# Residue replacements in an antibody Fv directed at FliW

The starting design was an antibody Fv positioned against the flagellar assembly factor FliW from Bacillales. All structures and outcomes below were predicted rather than measured, and real binding may differ.

Target sequence: MQIETKFHGSLEIKDTDKWSFPKGLPGFEEEKEFTLLPIEGNDIFQVLQSTKTPAVAFIVANPYTLIDDYSFDIDEPTIELLGIQNPEDIMVLGVVSLKQPFENSTINLQAPLIFQLNNRKAKQMILNDNRFDIRQPIGKGGN

Starting design: VH: QVQLVQSGAEVKKPGASVKVSCKAFGYTFTDYYIHWVRQAPGQGLEWVGWIDPEDGTTNYAQKFQGRVTMTRDTSISTAYMELSRLRSDDTAVYYCARFQIKVEGEEIWGQGTMVTVSS VL: DIQMTQSPSSVSASVGDRVTIACRASESVSNFLNWYQQRPGKAPQLLIYAASNLESGVPSRFSGSGSGTDFTLTINSLQPEDFATYYCQQDYKSPVTFGGGTKLEIK

Structure prediction before any mutation:
Amino acid sequence: MQIETKFHGSLEIKDTDKWSFPKGLPGFEEEKEFTLLPIEGNDIFQVLQSTKTPAVAFIVANPYTLIDDYSFDIDEPTIELLGIQNPEDIMVLGVVSLKQPFENSTINLQAPLIFQLNNRKAKQMILNDNRFDIRQPIGKGGN
Amino acid sequence: QVQLVQSGAEVKKPGASVKVSCKAFGYTFTDYYIHWVRQAPGQGLEWVGWIDPEDGTTNYAQKFQGRVTMTRDTSISTAYMELSRLRSDDTAVYYCARFQIKVEGEEIWGQGTMVTVSS
Amino acid sequence: DIQMTQSPSSVSASVGDRVTIACRASESVSNFLNWYQQRPGKAPQLLIYAASNLESGVPSRFSGSGSGTDFTLTINSLQPEDFATYYCQQDYKSPVTFGGGTKLEIK
């Protein structure tokens, strides 16, 4: 399948590279199909690219590699929609805003993306938890 | 075509102020920081600070804190850098730049604005 | 502030030579290290970003390597148009800082 992308030009992707978002994303409810694209020379960040709309793409990262003590319960609608049976069934990513200098970059911890690895369905879940920030800094801290 | 166009050269006396403009073309101005970098004659590059055009938030190098003010006018896609209480060692070319954010665009520099401070 | 130290401050070389420029950060900048070329009378131009990635349109004779605190710019088979000053720059933390520069002169 040939797709046009925001940052990678024209690409060939396989059906096994697609992610189904049955509910789309908040603010992008009509975007039901995405793929994850690598960023050359960077193994921390990826691009979540709409397969239908080239201008719709989000930078994403694994929040557990960037943030200490991040955890949350997956709500029942999400468990049911994605068919989640075990914690090992899922992958979690957060939407990132990259800045220069990097220390000003942030990750949205209030709205994790939940990917079900077995059926390749995904959803953005909105947390009702004031412990987590929409603009959590990722470039601060020590070593 | 994406570009940054700066105001013309300035000659100032010590103690005066200068305000350099930087107009953006060909991209969404509010999506990217504008950085200011200066270079004294025969010297290296020195970072002055950045402004976020979306909300006007700034960050200045400590050396310029209290003397520099960065602003913007989003209606005309223009950033400004004002440097006050000028001294002779402020003589430099002042550049504005949109630095590279991998995957989100090219790095673009303005042509530079020569500011000469002399008695 | 993260200090960036370049060496050498100048180098004299012939067309076709291999040139290596070093940059050291006073503390880790991970891979957030960029290399710039500045020709006389011109604005700096980005050559290398994230330590090792070539900017669009940059010739493949340029390469970058390193991570953490120690970084290298290499020019293979030096060309006459490579006469310029080269700067490293970290964009990991504020303040953004540049190395002191390396002036490359053609013998």
């Amino acid at each position: 399948m040939q797709i046009e992308t925001k940052f990678h030009g024209s690409l060939e992707i396989k059906d096994t590279d697609k992610w189904s978002f049955p509910k789309g994303l908040p603010g992008f409810e009509e975007e039901k199909e995405f793929t994850l694209l690598p960023i050359e020379g960077n193994d921390i960040f990826q691009v979540l690219q709409s397969t239908k709309t080239p201008a719709v793409a989000f930078i994403v990262a694994n929040p557990y590699t960037l943030i200490d003590d991040y955890s949350f319960d997956i709500d029942e609608p999400t468990i049911e929609l994605l068919g989640i049976q075990n914690p090992e069934d899922i992958m979690v990513l957060g939407v990132v805003s990259l800045k220069q200098p990097f220390e000003n970059s942030t990750i949205n911890l209030q709205a994790p993306l939940i990917f079900q690895l077995n059926n390749r369905k995904a959803k953005q879940m909105i947390l009702n938890d004031n412990r987590f920030d929409i603009r959590q800094p990722i470039g601060k801290g020590g070593n | 075509q994406v570009q940054l166009v700066q105001s013309g050269a300035e000659v100032k006396k010590p103690g005066a102020s200068v305000k350099v403009s930087c107009k953006a073309f060909g991209y969404t101005f509010t999506d990217y920081y504008i950085h200011w970098v200066r270079q004294a004659p025969g010297q290296g590059l020195e970072w002055v600070g950045w402004i976020d055009p979306e909300d006007g938030t700034t960050n200045y190098a400590q050396k310029f804190q209290g003397r520099v003010t960065m602003t913007r006018d989003t209606s005309i896609s223009t950033a400004y850098m004002e440097l006050s209480r000028l001294r002779s060692d402020d003589t430099a070319v002042y550049y504005c730049a949109r630095f590279q954010i991998k995957v989100e665009g090219e790095e673009i520099w303005g042509q530079g604005t020569m500011v000469t401070v002399s008695s | 502030d993260i200090q960036m130290t370049q060496s050498p401050s100048s180098v004299s070389a012939s067309v076709g030579d291999r040139v290596t420029i070093a940059c050291r950060a006073s503390e880790s900048v991970s891979n957030f290290l960029n290399w710039y070329q500045q020709r006389p009378g011109k604005a700096p131009q980005l050559l290398i970003y994230a330590a090792s990635n070539l900017e669009s349109g940059v010739p493949s004779r340029f390469s970058g390597s390193g991570s953490g605190t120690d970084f290298t710019l290499t020019i293979n088979s030096l060309q006459p148009e490579d006469f310029a000053t080269y700067y490293c720059q970290q964009d990991y933390k504020s303040p953004v800082t540049f190395g002191g520069g390396t002036k490359l002169e053609i013998k």

Residues are numbered sequentially along each chain. The Fv gathered around target residues L98 to N104, a loop running into a helix. CDR-H1 and CDR-H3 converged on target Q100, while CDR-L3 formed hydrogen bonds with target Q100, F102 and E103. Further along, CDR-H3 lay against a hydrophobic patch made of target F7, I39 and I59. Each step modified the best design so far, termed the template.

## 1. VL D91->S + VL Y92->L

Versus the starting design, VL D91->S + VL Y92->L was predicted to bind better and became the template. In CDR-L3, serine kept the hydrogen bond to target Q100 but not the aspartate's packing, and leucine rested against target F102 as tyrosine had. The backbone hydrogen bonds persisted. Shedding charge or bulk may have helped, but the two contributions could not be separated.

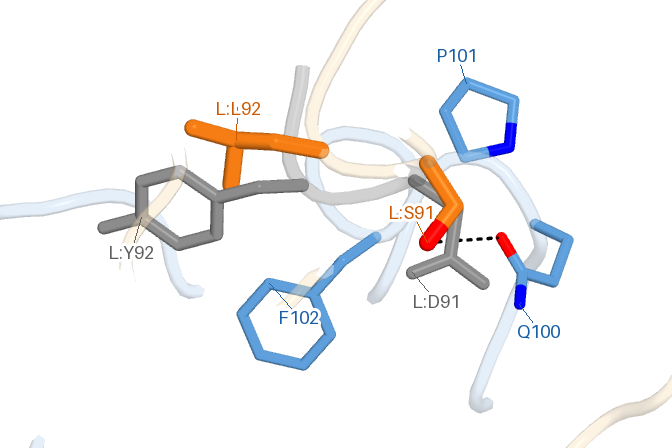
VL D91->S + VL Y92->L near target Q100, P101 and F102, with old side chains gray, new ones orange and target residues blue. The close-ups each come from a single predicted structure, whose polar contacts are dashed; the text counts only contacts that most of the models share.

## 2. VH I101->E + VL K93->L

VH I101->E + VL K93->L was unfavorable for predicted binding. In CDR-H3, glutamate retained the isoleucine's contacts with target L98 and K99 but lost target Q100, as did VH Y33. VL L93 met target E103 as lysine had. Placing a charge beside a leucine, or removing a positive charge near a glutamate, could each have been costly.

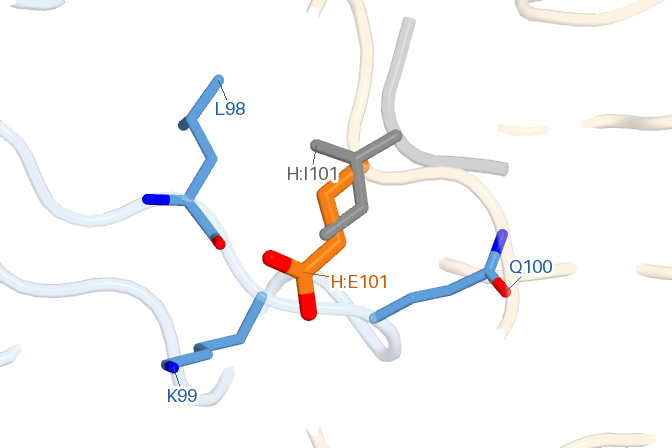
VH I101->E beside target L98, K99 and Q100.

## 3. VL S91->W + VL S94->E

Against the target, the VL S91->W + VL S94->E form was computed to perform far worse than the template. The serines had hydrogen-bonded to target Q100 and E103, respectively, and the variant could not be placed reliably. Tryptophan may have crowded the site, or glutamate may have repelled target E103.

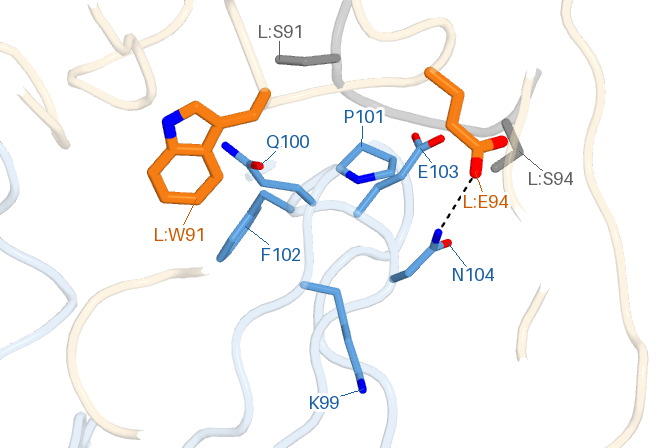
VL S91->W + VL S94->E with target K99 through N104.

## 4. VH H35->V + VL S94->M

Relative to the template, VH H35->V + VL S94->M was expected to bind far worse. No dependable binding geometry emerged. VH H35, in CDR-H1, had hydrogen-bonded to the backbone of target Q100, and VL S94 to target E103. Neither new side chain can donate a hydrogen bond, so either might have been responsible.

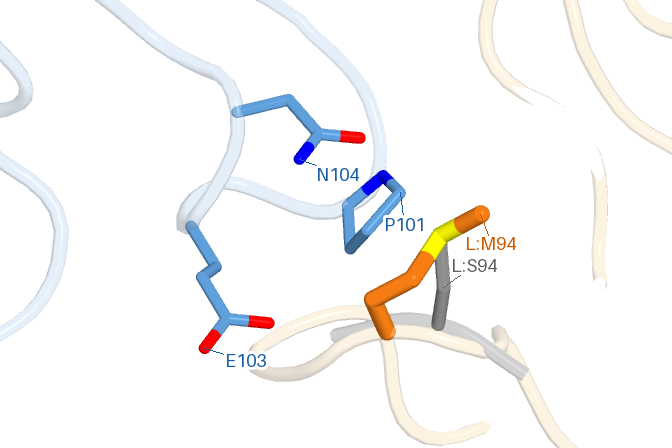
VL S94->M near target P101, E103 and N104.

## 5. VH K102->P + VL S91->D

VH K102->P + VL S91->D was roughly neutral for modelled binding and was not retained. In CDR-H3, proline exchanged the lysine's contact with target I39 for a glancing one with target L98, and VH E104 lost target I59. The restored VL aspartate lay against target Q100 without the serine's hydrogen bond. These losses left the even outcome unexplained.

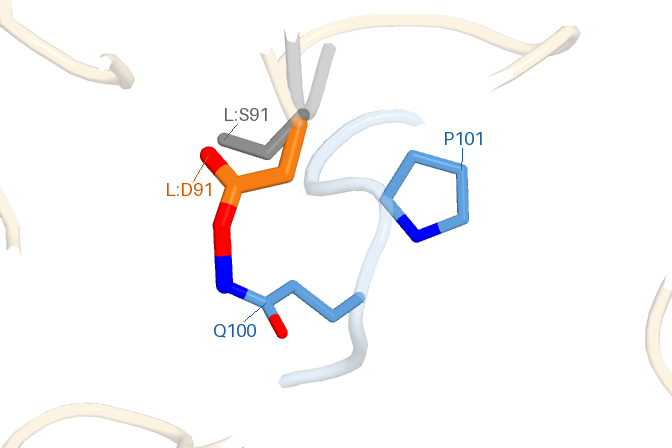
VL S91->D beside target Q100 and P101.

## 6. VL L92->W

The VL L92->W form was predicted to perform worse than the template. Tryptophan preserved the packing against target F102 and the backbone bonds to target F102 and E103, while VH V103 gained target I59. The contacts did not account for the decline, although a large aromatic ring may have fitted less comfortably than leucine.

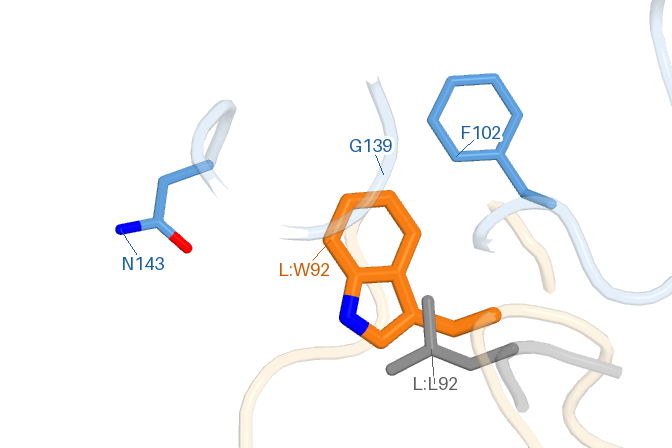
VL L92->W with target F102, G139 and N143.

## 7. VH Q100->D + VL S94->Y

Versus the template, VH Q100->D + VL S94->Y was computed to bind far worse. Its position on the target was too uncertain to assign contacts. VH Q100, in CDR-H3, had bonded to target Q100 through its backbone, which aspartate could in principle still do. Tyrosine may have been too large for the serine's place beside target E103, but neither replacement was tested alone.

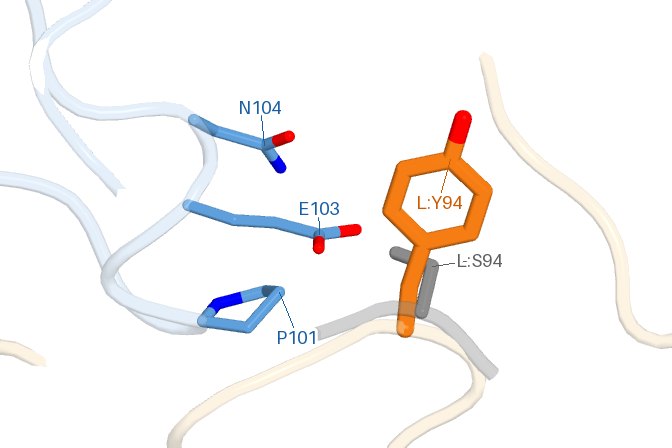
VL S94->Y near target P101, E103 and N104.

## 8. VH Y33->L

VH Y33->L was unfavorable for predicted binding. This CDR-H1 tyrosine had spanned target K99, Q100 and N104, whereas leucine only grazed target Q100, P101 and N104. The backbone of VH D31 gained a bond to target K99, but that of VH Q100 lost its bond to target Q100. The broad ring probably covered this polar surface better.

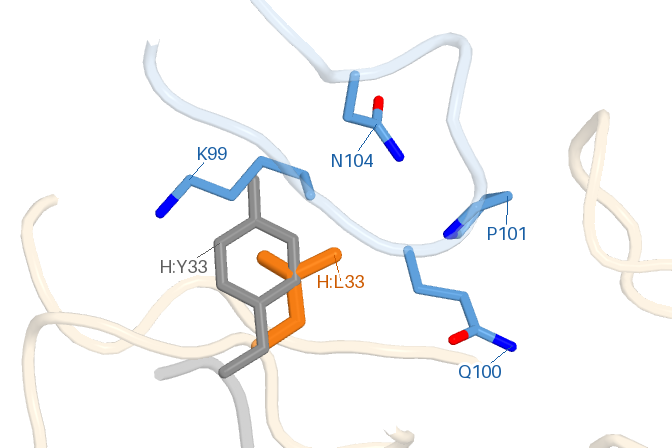
VH Y33->L with target K99, Q100, P101 and N104.

## 9. VH V103->I + VL K93->Y

In the prediction, the VH V103->I + VL K93->Y form performed on a par with the template, which was kept. Like the residues they replaced, the CDR-H3 isoleucine met target F7 and I39, and the CDR-L3 tyrosine met target E103. This continuity may explain the tolerance, although VH Q100 and VH I101 both lost contact with target Q100.

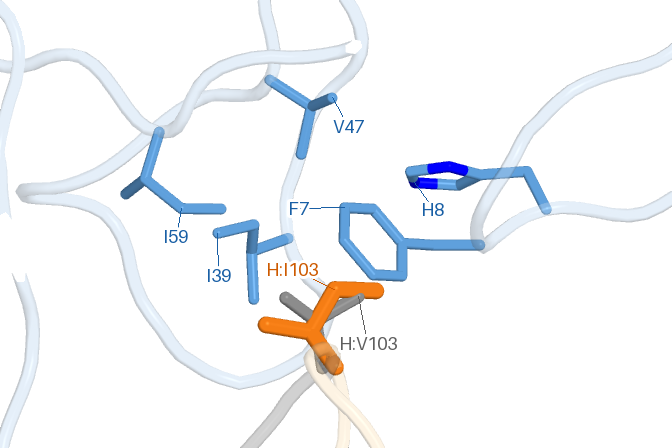
VH V103->I among target F7, I39, V47 and I59.

## 10. VH H35->W + VH K102->Y

Compared with the template, VH H35->W + VH K102->Y was expected to bind far worse. Histidine had bonded to the target Q100 backbone and lysine had touched target I39, but the variant yielded no reliable arrangement. Disruption of the histidine's bond would be consistent with step 4, though the tyrosine may also have contributed.

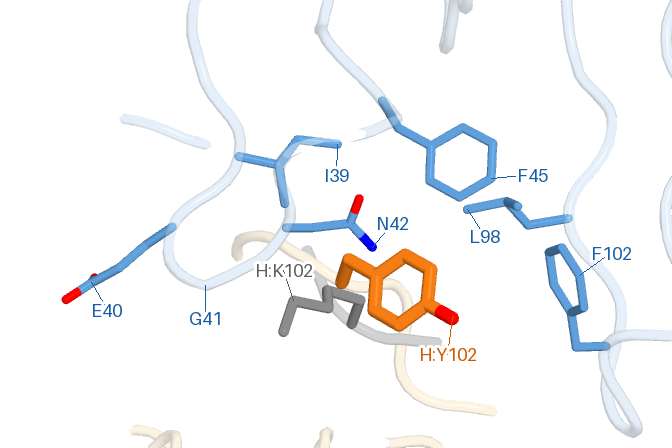
VH K102->Y near target I39, E40, G41 and L98.

## 11. VL F32->V

VL F32->V was about neutral for computed binding and was not carried forward. The smaller CDR-L1 residue still reached target F102. Meanwhile, VH Y33 and VH W50 gained contact with target P101, and VH Y33 hydrogen-bonded to target N104. The ring appeared dispensable, perhaps because these adjustments compensated.

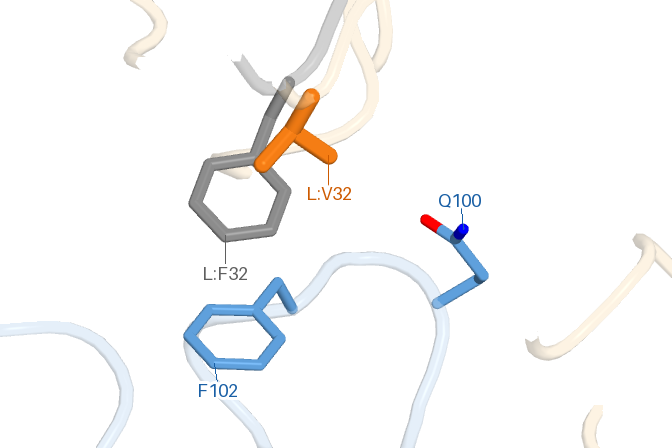
VL F32->V beside target Q100 and F102.

## 12. VH V103->P

Against the target, the VH V103->P form was predicted to perform better than the template and replaced it. Proline kept the valine's contacts with target F7 and I39 and added target I59. Its ring may have fitted the hydrophobic patch more fully or steadied CDR-H3.

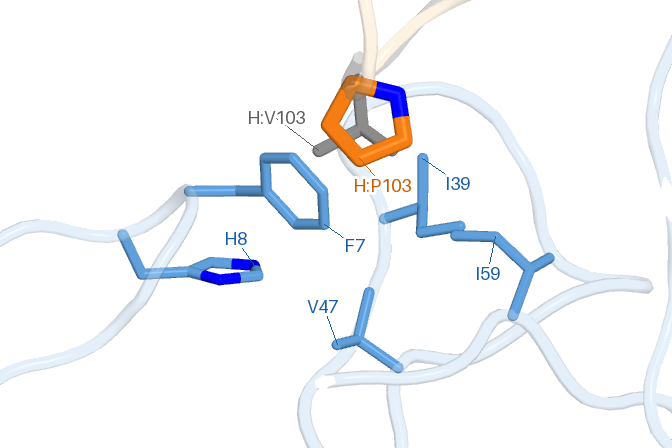
VH V103->P among target F7, I39, V47 and I59.

## 13. VH K102->P + VH E107->D

Versus the new template, VH K102->P + VH E107->D was modelled as binding worse. Lysine had brushed target I39 and L98, and proline brushed only the latter. VH position 107, also in CDR-H3, made no consistent contact with either residue in place. Target Q100 lost its contacts with VH Y33 and the VH Q100 backbone, suggesting an indirect effect on loop shape, possibly from consecutive prolines that were absent in step 5.

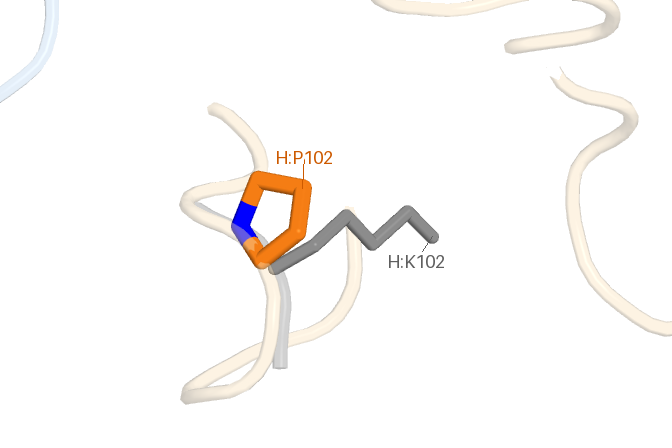
VH K102->P, with no target residue near enough to be drawn.

## 14. VL S91->F + VL S94->V

VL S91->F + VL S94->V was strongly unfavorable for predicted binding. The backbone bonds survived, but the serines' side-chain hydrogen bonds to target Q100 and E103 gave way to packing against target Q100 and P101. VL V96 lost target P101, while VH Y33 gained a bond to target N104. Nonpolar contact seemed a poor substitute for the hydroxyl groups.

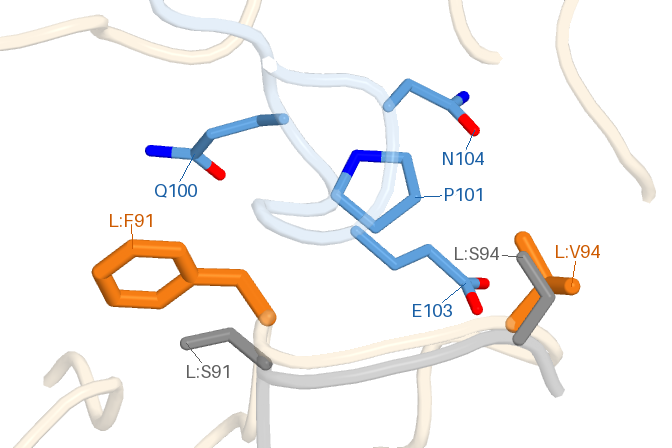
VL S91->F + VL S94->V with target Q100, P101, E103 and N104.

## 15. VH H35->I

The VH H35->I form was computed to perform far worse than the template. Isoleucine lost the histidine's bond to the target Q100 backbone and only skimmed that residue. The Fv shifted, gaining contacts that included a salt bridge between VH D31 and target K6, but losing others made by VH Y33, Q100 and I101. This single replacement suggested that the histidine anchored the original orientation.

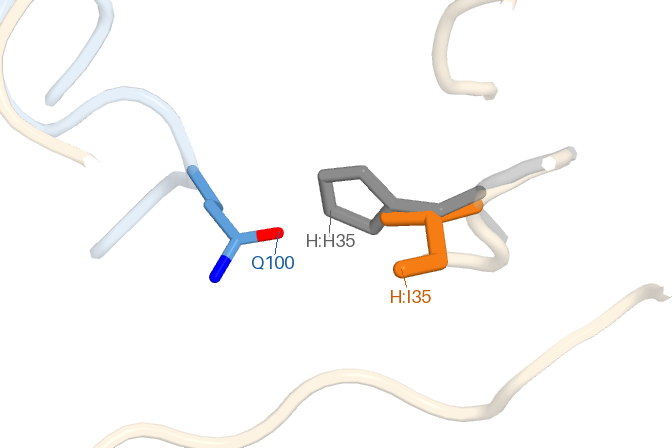
VH H35->I beside target Q100, with the old binder superimposed on the new pose.

## The best design and the preferences of FliW

The best design came from step 12 and carried VH V103->P + VL D91->S + VL Y92->L. It was predicted to bind far better than the start, with a confidently modelled interface.

Final design: VH: QVQLVQSGAEVKKPGASVKVSCKAFGYTFTDYYIHWVRQAPGQGLEWVGWIDPEDGTTNYAQKFQGRVTMTRDTSISTAYMELSRLRSDDTAVYYCARFQIKPEGEEIWGQGTMVTVSS VL: DIQMTQSPSSVSASVGDRVTIACRASESVSNFLNWYQQRPGKAPQLLIYAASNLESGVPSRFSGSGSGTDFTLTINSLQPEDFATYYCQQSLKSPVTFGGGTKLEIK

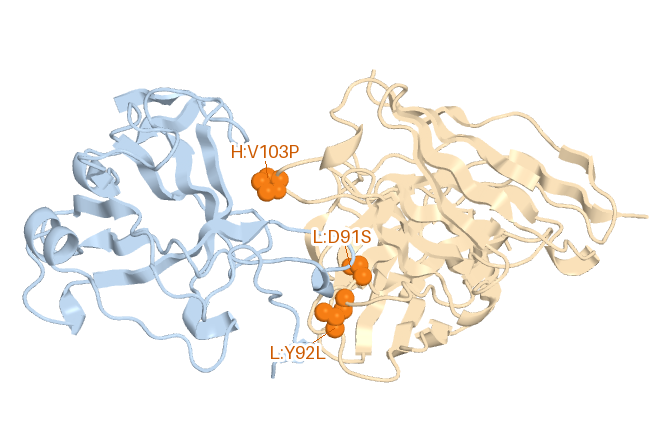
The final complex, with FliW pale blue, the Fv pale orange and side chains differing from the start as orange spheres.

Overall, the predictions favored a precise polar hold on target Q100 to E103: histidine at VH 35, a broad tyrosine at VH 33 and, on the evidence of paired replacements, small serines at VL 91 and 94. They favored compact nonpolar residues alongside it, with leucine at VL 92 against target F102 and proline at VH 103 against target F7, I39 and I59. VL 32 tolerated valine. They argued against replacing VH H35, shrinking VH Y33 to leucine, placing tryptophan at VL 92 or exchanging the CDR-L3 serines for bulky or nonpolar residues, and less certainly against an acidic residue at VH 101 or adjacent prolines in CDR-H3.